Sequence changes in a minibinder against an ABC transporter ATP-binding protein

The target is an ABC transporter ATP-binding protein from Paracholeplasma, and the sequence shown may be one domain of it.

Target sequence: MSLISLDNVGKSFKNQVVINQLNLTIDQGELMLLIGKNGSGKSTLLKLIAGIIPLTNGNIIRQFVRHSYLPEKIEMPLFINAFDYIKTIHEINQTMMDSRLIERLNLNLEKGIHQLSKGNQKRIMVYLCFSHQAELILLDEPFDGLDDETQDELILLIKEYQKKGQRLSSQHMNQKNSKIVKLG

Starting minibinder, 72 residues: PYYEYPFRVLVMGYGAMLRRQARKVEAAGGPTPEILKELAKLLRLFVEDLKRFYEKYKDTIPEWEEYLRRHQ

Predicted complex (target, then binder):
């Protein structure tokens, strides 16, 4: 069950090739590890998969309805009220606010996002990734900049998400649930 | 285009906040100094978030337009 397939995907920025003829699939319930030194195209690949930037060459087939993307840097409007921001996203996605997850991540939603600590802002982004029942979750350096408590919660959330996908996958067949992709 | 979704979230989010102020005006029988101050604050904040949105997506919009033109 392929959620996404990359066929000879390339991405270039002006004179610089960042991704060259990459073939890749991500199956339901699979955890994919991207390895490589900084500047090897990991963030670019995630953005291509998420549809944030267009590919230069090749083709991407997406077989999911909803995905979530956690960027390395905070990428939210900053001056909007945090509660209103989250509520609006839930309204657009037609999903229920998850009060248990809000409590687990110790979110403060009473202020404008810019008035919150960077840690709380990152935790809001984590909340948004795991609160919309996404079929594909893309995480770019997700542990960077998190305190220990939030890192532990994120580890648990990843395990819970993977276990849920493995249950769905095992209804069809036995599958390996992780792969390593080296870039660069 | 991927920037359409975050743009919609921004506009709808501020729209909901502004609509709450309009309902307060209706309930109060007219604008109050507190409602006017909050409205002015919301408009300033909206402008600031729009500037950040533009800076984040300004280079992506032309790239997507070129891609879509080639693949229609």
């Amino acid at each position: 069950m392929s959620l996404i397939s990359l066929d000879n995907v390339g991405k270039s920025f002006k004179n610089q090739v960042v991704i060259n003829q990459l073939n890749l699939t991500i199956d339901q319930g699979e955890l994919m590890l991207l390895i490589g030194k900084n500047g090897s195209g990991k963030s670019t690949l995630l953005k291509l998969i998420a549809g944030i930037i267009p590919l230069t060459n090749g083709n991407i087939i997406r077989q999911f309805v909803r995905h979530s993307y956690l960027p390395e840097k905070i990428e939210m409007p900053l001056f909007i009220n945090a509660f209103d921001y989250i509520k609006t996203i839930h309204e657009i996605n037609q999903t229920m606010m998850d009060s248990r997850l809000i409590e687990r991540l110790n979110l403060n939603l009473e202020k404008g996002i810019h008035q919150l600590s960077k840690g709380n802002q990152k935790r809001i982004m984590v909340y948004l990734c795991f609160s919309h029942q996404a079929e594909l979750i893309l995480l770019d350096e997700p542990f960077d900049g998190l305190d220990d408590e939030t890192q532990d919660e994120l580890i648990l959330l990843i395990k819970e998400y993977q276990k849920k996908g493995q249950r769905l996958s095992s209804q069809h067949m036995n599958q390996k649930n992780s792969k390593i992709v080296k870039l660069g | 285009p991927y920037y359409e979704y975050p743009f919609r979230v921004l506009v709808m989010g501020y729209g909901a906040m502004l609509r709450r102020q309009a309902r307060k005006v209706e309930a109060a029988g007219g604008p109050t100094p507190e409602i006017l101050k909050e409205l002015a604050k919301l408009l300033r904040l909206f402008v600031e978030d729009l500037k950040r949105f533009y800076e984040k997506y300004k280079d992506t919009i032309p790239e997507w337009e070129e891609y879509l033109r080639r693949h229609q």

Nobody has measured binding for these designs; the structures and the effects of each swap alike are computed by a structure prediction model.

The first mutant carries two swaps on the binder's second helix, D49A and Y67I. It ranks far below the starting design, which therefore stays the running best. In the starting design, binder D49 lies against target P77 and F79, and its side chain hydrogen-bonds to the backbone of target L78, F79 and I80. Binder Y67 has no lasting contact with the target. Alanine has no polar group with which to replace those hydrogen bonds, which may account for much of the loss. The mutant has no reliable predicted placement, however, and the two swaps are not separated.

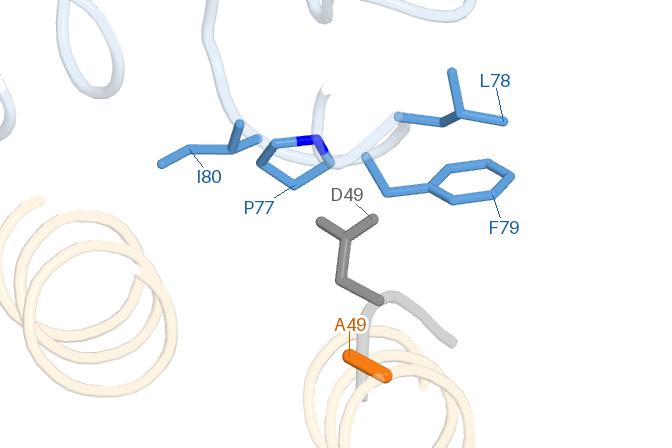
Close-up of D49A, with the old side chain in gray, the new one in orange and target residues P77, L78, F79 and I80 in blue. Throughout, dashed lines are the polar contacts of just the one model drawn; only those that persist from model to model count as bonds in the text.

The next mutant combines Y2L and Y14D, both on the binder's first helix. By the score it is far inferior to the running best, and neither swap is kept. Binder Y2 sits against target I52, while binder Y14 rests on target I80 and hydrogen-bonds to its backbone through the side chain. Leucine at 2 is still hydrophobic, but aspartate at 14 puts a negative charge where an aromatic ring lay against isoleucine. That is a plausible source of trouble, though the pair cannot be untangled and the mutant's own pose is too uncertain to read.

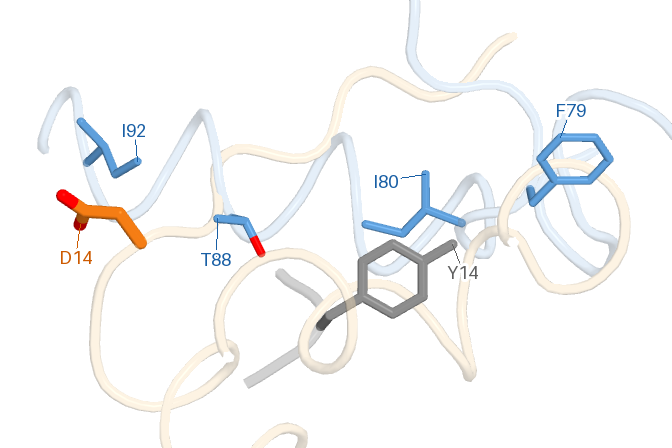
Close-up of Y14D, the variant laid onto the earlier design's pose, with target residues F79, I80, T88 and I92.

R52K is a single swap on the second helix. The modelled interaction gets weaker, so arginine stays. Binder R52 hydrogen-bonds to the backbone of target M76 and lies along target L78. Lysine keeps the positive charge and touches both L78 and F79, but the hydrogen bond is gone. A likely reading is that the charge now sits beside hydrophobic residues without a polar partner to compensate.

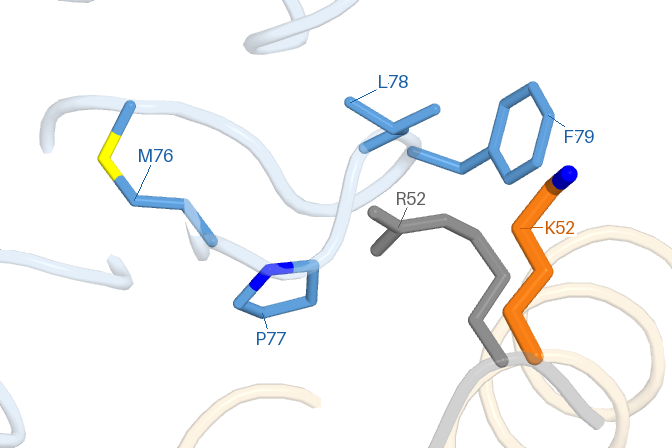
Close-up of R52K, with target residues M76, P77, L78 and F79.

T60N, also on the second helix, scores level with the running best and is not carried forward. Neither binder T60 nor its replacement N60 makes a lasting contact with the target. Both side chains are small, polar and uncharged, so a swap between them would be expected to change little here.

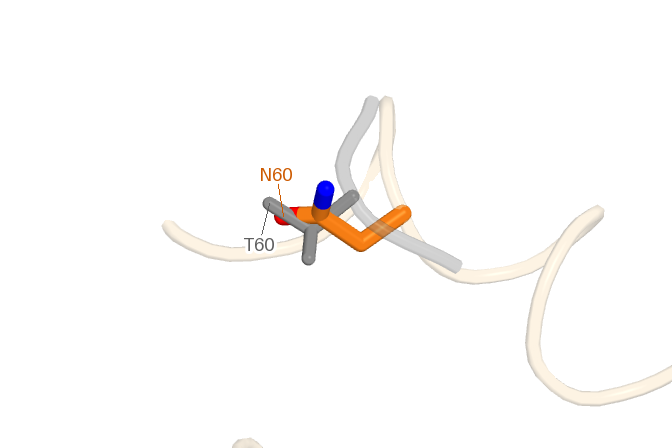
Close-up of T60N, the old binder laid onto the new pose, with no target residue close enough to be drawn.

R20Q changes a first-helix residue, and the mutant ranks lower than the running best, which keeps its arginine. Binder R20 forms a salt bridge with target D84. Glutamine is polar but uncharged, so it cannot make that salt bridge, and this probably contributes to the drop. The model gives no dependable pose for the mutant, so what Q20 does instead is unknown.

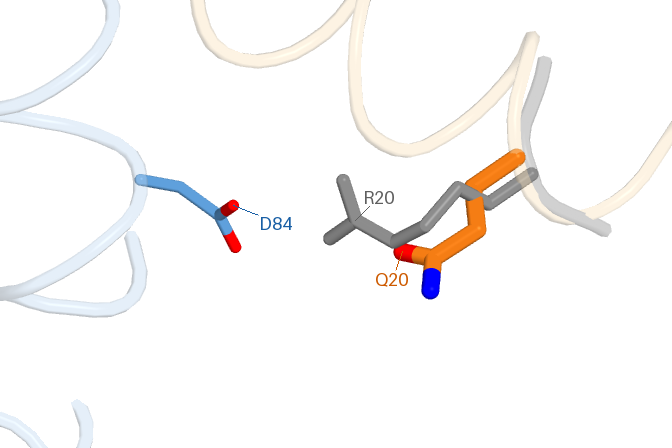
Close-up of R20Q, with target residue D84.

R52M returns to position 52 of the binder. This mutant is superior by the score and becomes the new running best, so M52 is carried forward. The side-chain hydrogen bond from R52 to the backbone of target M76 disappears, yet the contact with target L78 remains. Losing that hydrogen bond therefore cannot by itself explain why lysine did worse. The uncharged, flexible methionine seems better matched to a leucine than a charged side chain is.

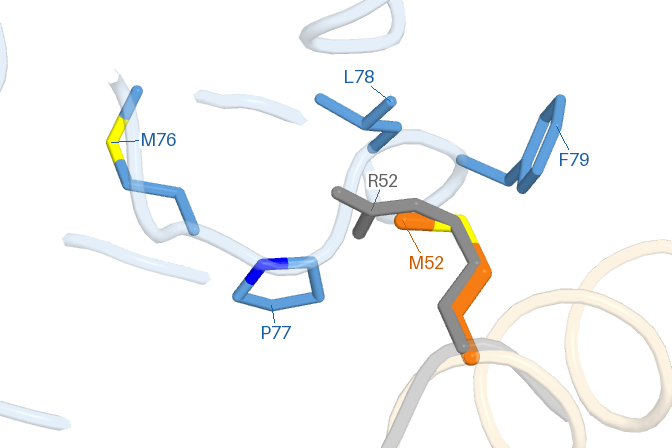
Close-up of R52M, with target residues M76, P77, L78 and F79.

The following mutant joins R20L on the first helix to M52A on the second. It scores far below the running best, and both R20 and M52 are retained. Before the change, binder R20 pairs with target D84 and binder M52 covers target L78. Leucine cannot pair with the aspartate's charge, and alanine offers much less surface to L78. Either loss could matter; the earlier R20Q result supports a role for the arginine, but this mutant does not isolate it, and its predicted pose is unreliable.

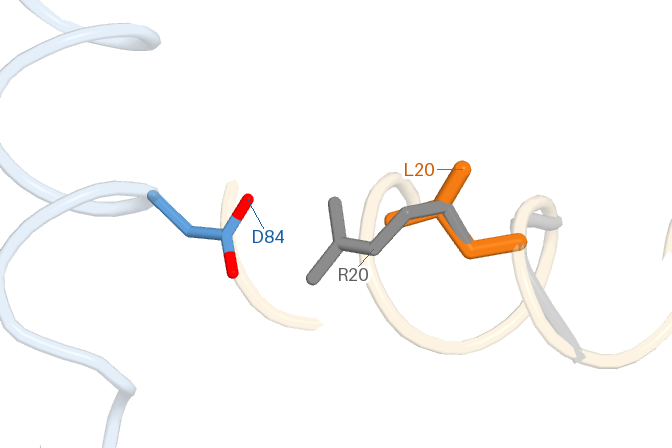
Close-up of R20L, the variant laid onto the earlier design's pose, with target residue D84.

P6V, on the first helix, leaves the ranking essentially unchanged, and the running best keeps its proline. Neither binder P6 nor V6 has a lasting target contact. Elsewhere, binder Y5 loses its hydrogen bond to target N93, K56 no longer rests against target E75, and E63 loses a salt bridge with target K11. Those losses would suggest a weaker interface, so the contacts do not explain the level score.

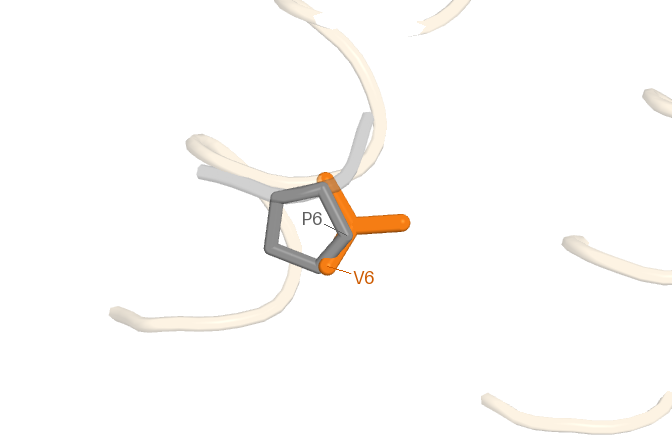
Close-up of P6V, with no target residue close enough to be drawn.

L45S and E48D are tried together on the second helix. The result ranks far lower, and the running best is unchanged. Binder L45 and E48 both lie against target F79. Serine is small and polar, a poor substitute for leucine beside a phenylalanine, and this may be the more damaging change. Still, aspartate is also shorter than glutamate, the two effects are not separated, and no trustworthy pose is available for the mutant.

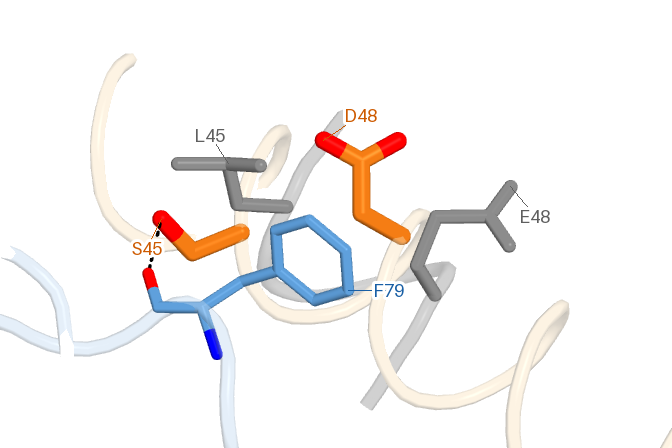
Close-up of L45S and E48D, with target residue F79.

R70L lies near the end of the second helix. The modelled interaction gets much weaker, and R70 stays. Binder R70 makes only a glancing contact with target T56, and the mutant's placement is not predicted with confidence. So slight a contact does not account for so large a drop, and the cause remains open.

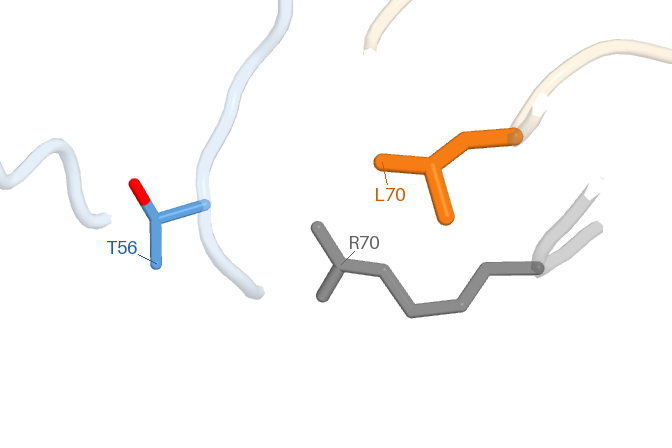
Close-up of R70L, with target residue T56.

Y14F removes only the hydroxyl group from the tyrosine on the first helix. The mutant ranks higher and becomes the running best, now carrying F14 alongside M52. Y14 had rested on target I80 and hydrogen-bonded to its backbone; F14 gives up both and lies against target F79. The binder also shifts: L10 and M17 now meet F79 and R20 gains a hydrogen bond to target N81, while V9 leaves Y85, L10 leaves P77 and M17 leaves N81. A purely hydrophobic ring appears well suited to F79, though the shift means the gain need not come from position 14 alone.

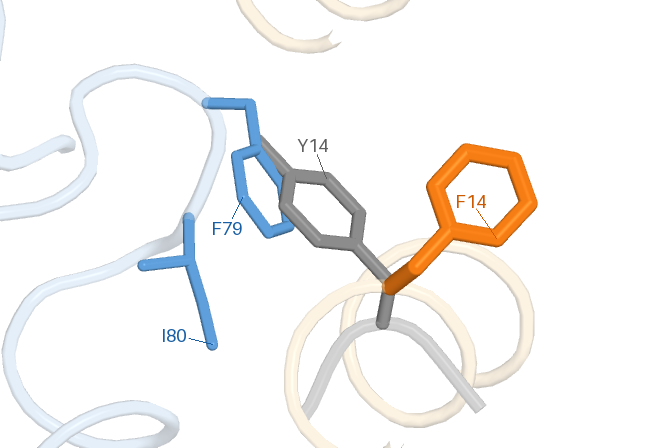
Close-up of Y14F, with target residues F79 and I80.

M52K tests position 52 again in this shifted pose. It scores about the same as the running best, and M52 is kept. Methionine no longer has a lasting target contact here, and lysine only grazes target L78. With so little contact on either side, the choice of side chain probably matters less than it did before the shift.

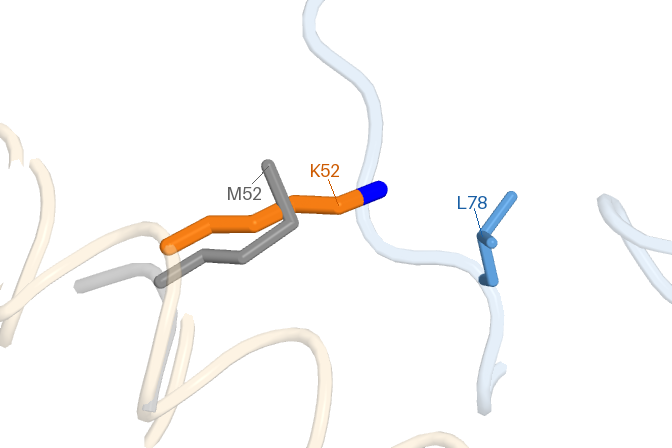
Close-up of M52K, with target residue L78.

A16F on the first helix is paired with L45F on the second. By the score the mutant is far inferior, and neither swap is adopted. Binder A16 sits against target D84, while L45 now touches target L78, F79 and H114. Phenylalanine is much bulkier than alanine, so crowding around position 16 is one possible cause. The pair does not show which swap does the harm, and the mutant lacks a dependable pose.

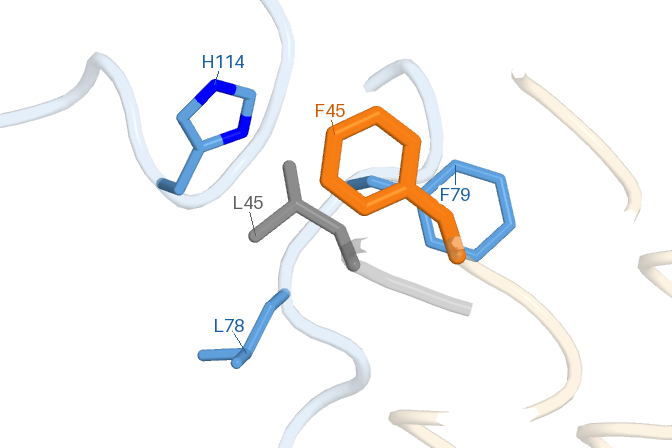
Close-up of L45F, with target residues L78, F79 and H114.

Three second-helix swaps come next as a group: K41E, L42S and T60I. Together they rank above the running best, and all three are carried forward. Binder K41 had brushed target H114, and E41 has no lasting contact. L42 had lain against target F79, where S42 makes only a light touch. I60 lightly meets target I52, a contact T60 did not make. Elsewhere, V9 regains Y85, and E63 reaches target P54 and forms a salt bridge with K11, while L10 loses F79. The hydrophobic contact from I60 may help, but the mutant cannot show which swap is responsible.

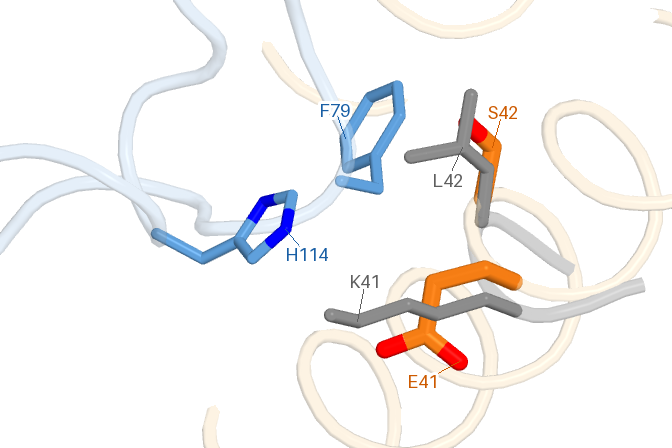
Close-up of L42S and K41E, with target residues F79 and H114.

L45Y brings a single swap to position 45. The score barely distinguishes this mutant from the running best, so leucine stays. Both side chains touch target L78, F79 and H114, and with tyrosine present binder S42 gains a hydrogen bond to the backbone of F79. Leucine and tyrosine can each offer hydrophobic surface, which fits the even result.

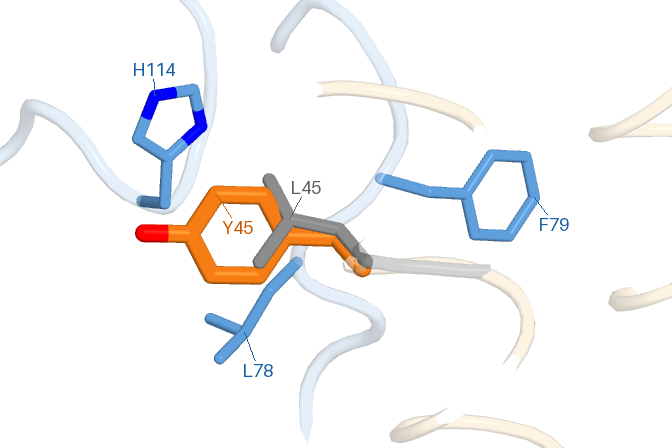
Close-up of L45Y, with target residues L78, F79 and H114.

E4M and P6V are combined on the first helix. The mutant scores above the running best and replaces it, so M4 and V6 are both kept. Neither position has a lasting target contact before or after. Instead, the backbone of binder Y2 gains a hydrogen bond with the backbone of target G51, in place of Y2's earlier side-by-side contact there, and binder W64 now touches G51. P6V alone was neutral in an earlier design, so the gain may depend on E4M or on the combination. Any effect is presumably indirect, and the contacts do not show how it arises.

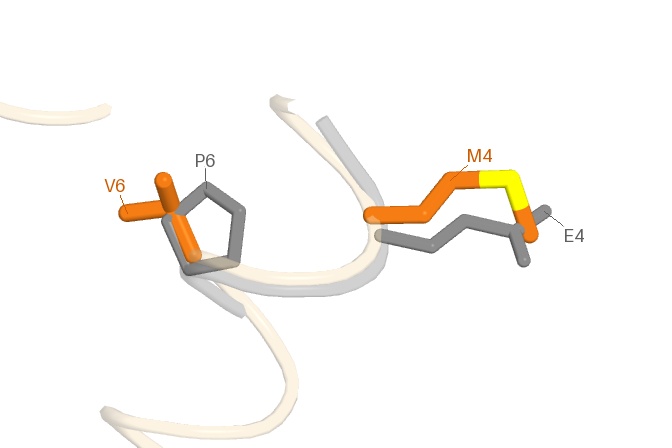
Close-up of E4M and P6V, with no target residue close enough to be drawn.

W64F, on the second helix, ranks level with the running best, and tryptophan is retained. Binder W64 covers target G51, I52, I53 and P54, and its side chain hydrogen-bonds to the backbone of I52. F64 covers the same four residues without that bond, and the backbone hydrogen bond between binder Y2 and target G51 is also lost. The aromatic surface common to both may be what matters most here.

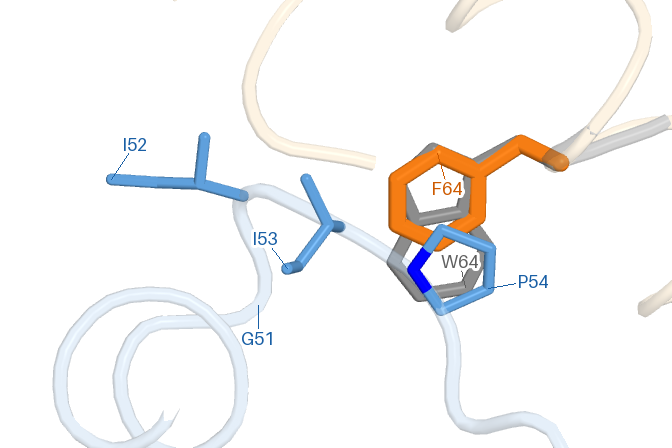
Close-up of W64F, with target residues G51, I52, I53 and P54.

The best design overall is thus the one carrying E4M, P6V, Y14F, K41E, L42S, R52M and T60I, and it ranks far above the start.

Final design: PYYMYVFRVLVMGFGAMLRRQARKVEAAGGPTPEILKELAESLRLFVEDLKMFYEKYKDIIPEWEEYLRRHQ

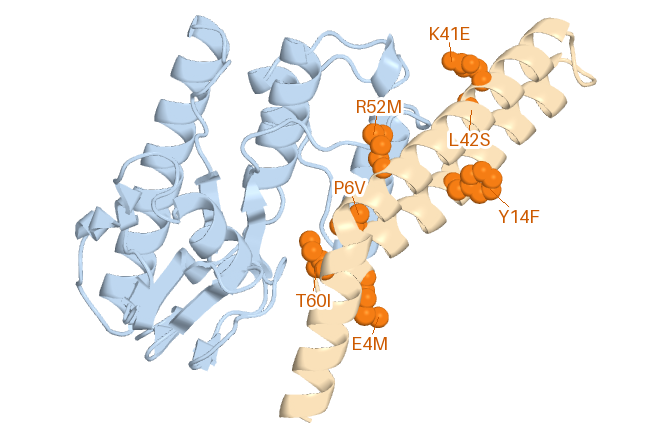
The whole final complex, with the target in pale blue, the binder in pale orange and the side chains that differ from the start as orange spheres.

What this target wants, as far as the predictions go, is a hydrophobic surface around F79 framed by a few well-placed polar contacts. Binder position 14 favors phenylalanine over tyrosine. Position 45 accepts leucine or tyrosine; serine is best avoided there, though it was tried only alongside another swap. Position 64 calls for a large aromatic side chain, tryptophan or phenylalanine, over G51 to P54. Position 20 favors arginine opposite D84, since glutamine alone lowers the rank. At 49, aspartate's hydrogen bonds to the target backbone look worth keeping, although its loss was never tested alone. Methionine beats arginine at 52 in the original pose, while lysine is worse there and neutral after the shift. Binder Y5, R8, V9 and M12 cover the patch around I89 and I92, but no swap tests them. Leucine at 70 is to be avoided, for reasons the contacts leave unclear. The gains from the grouped swaps at 41, 42 and 60, and at 4 and 6, are safer treated as sets than as separate rules.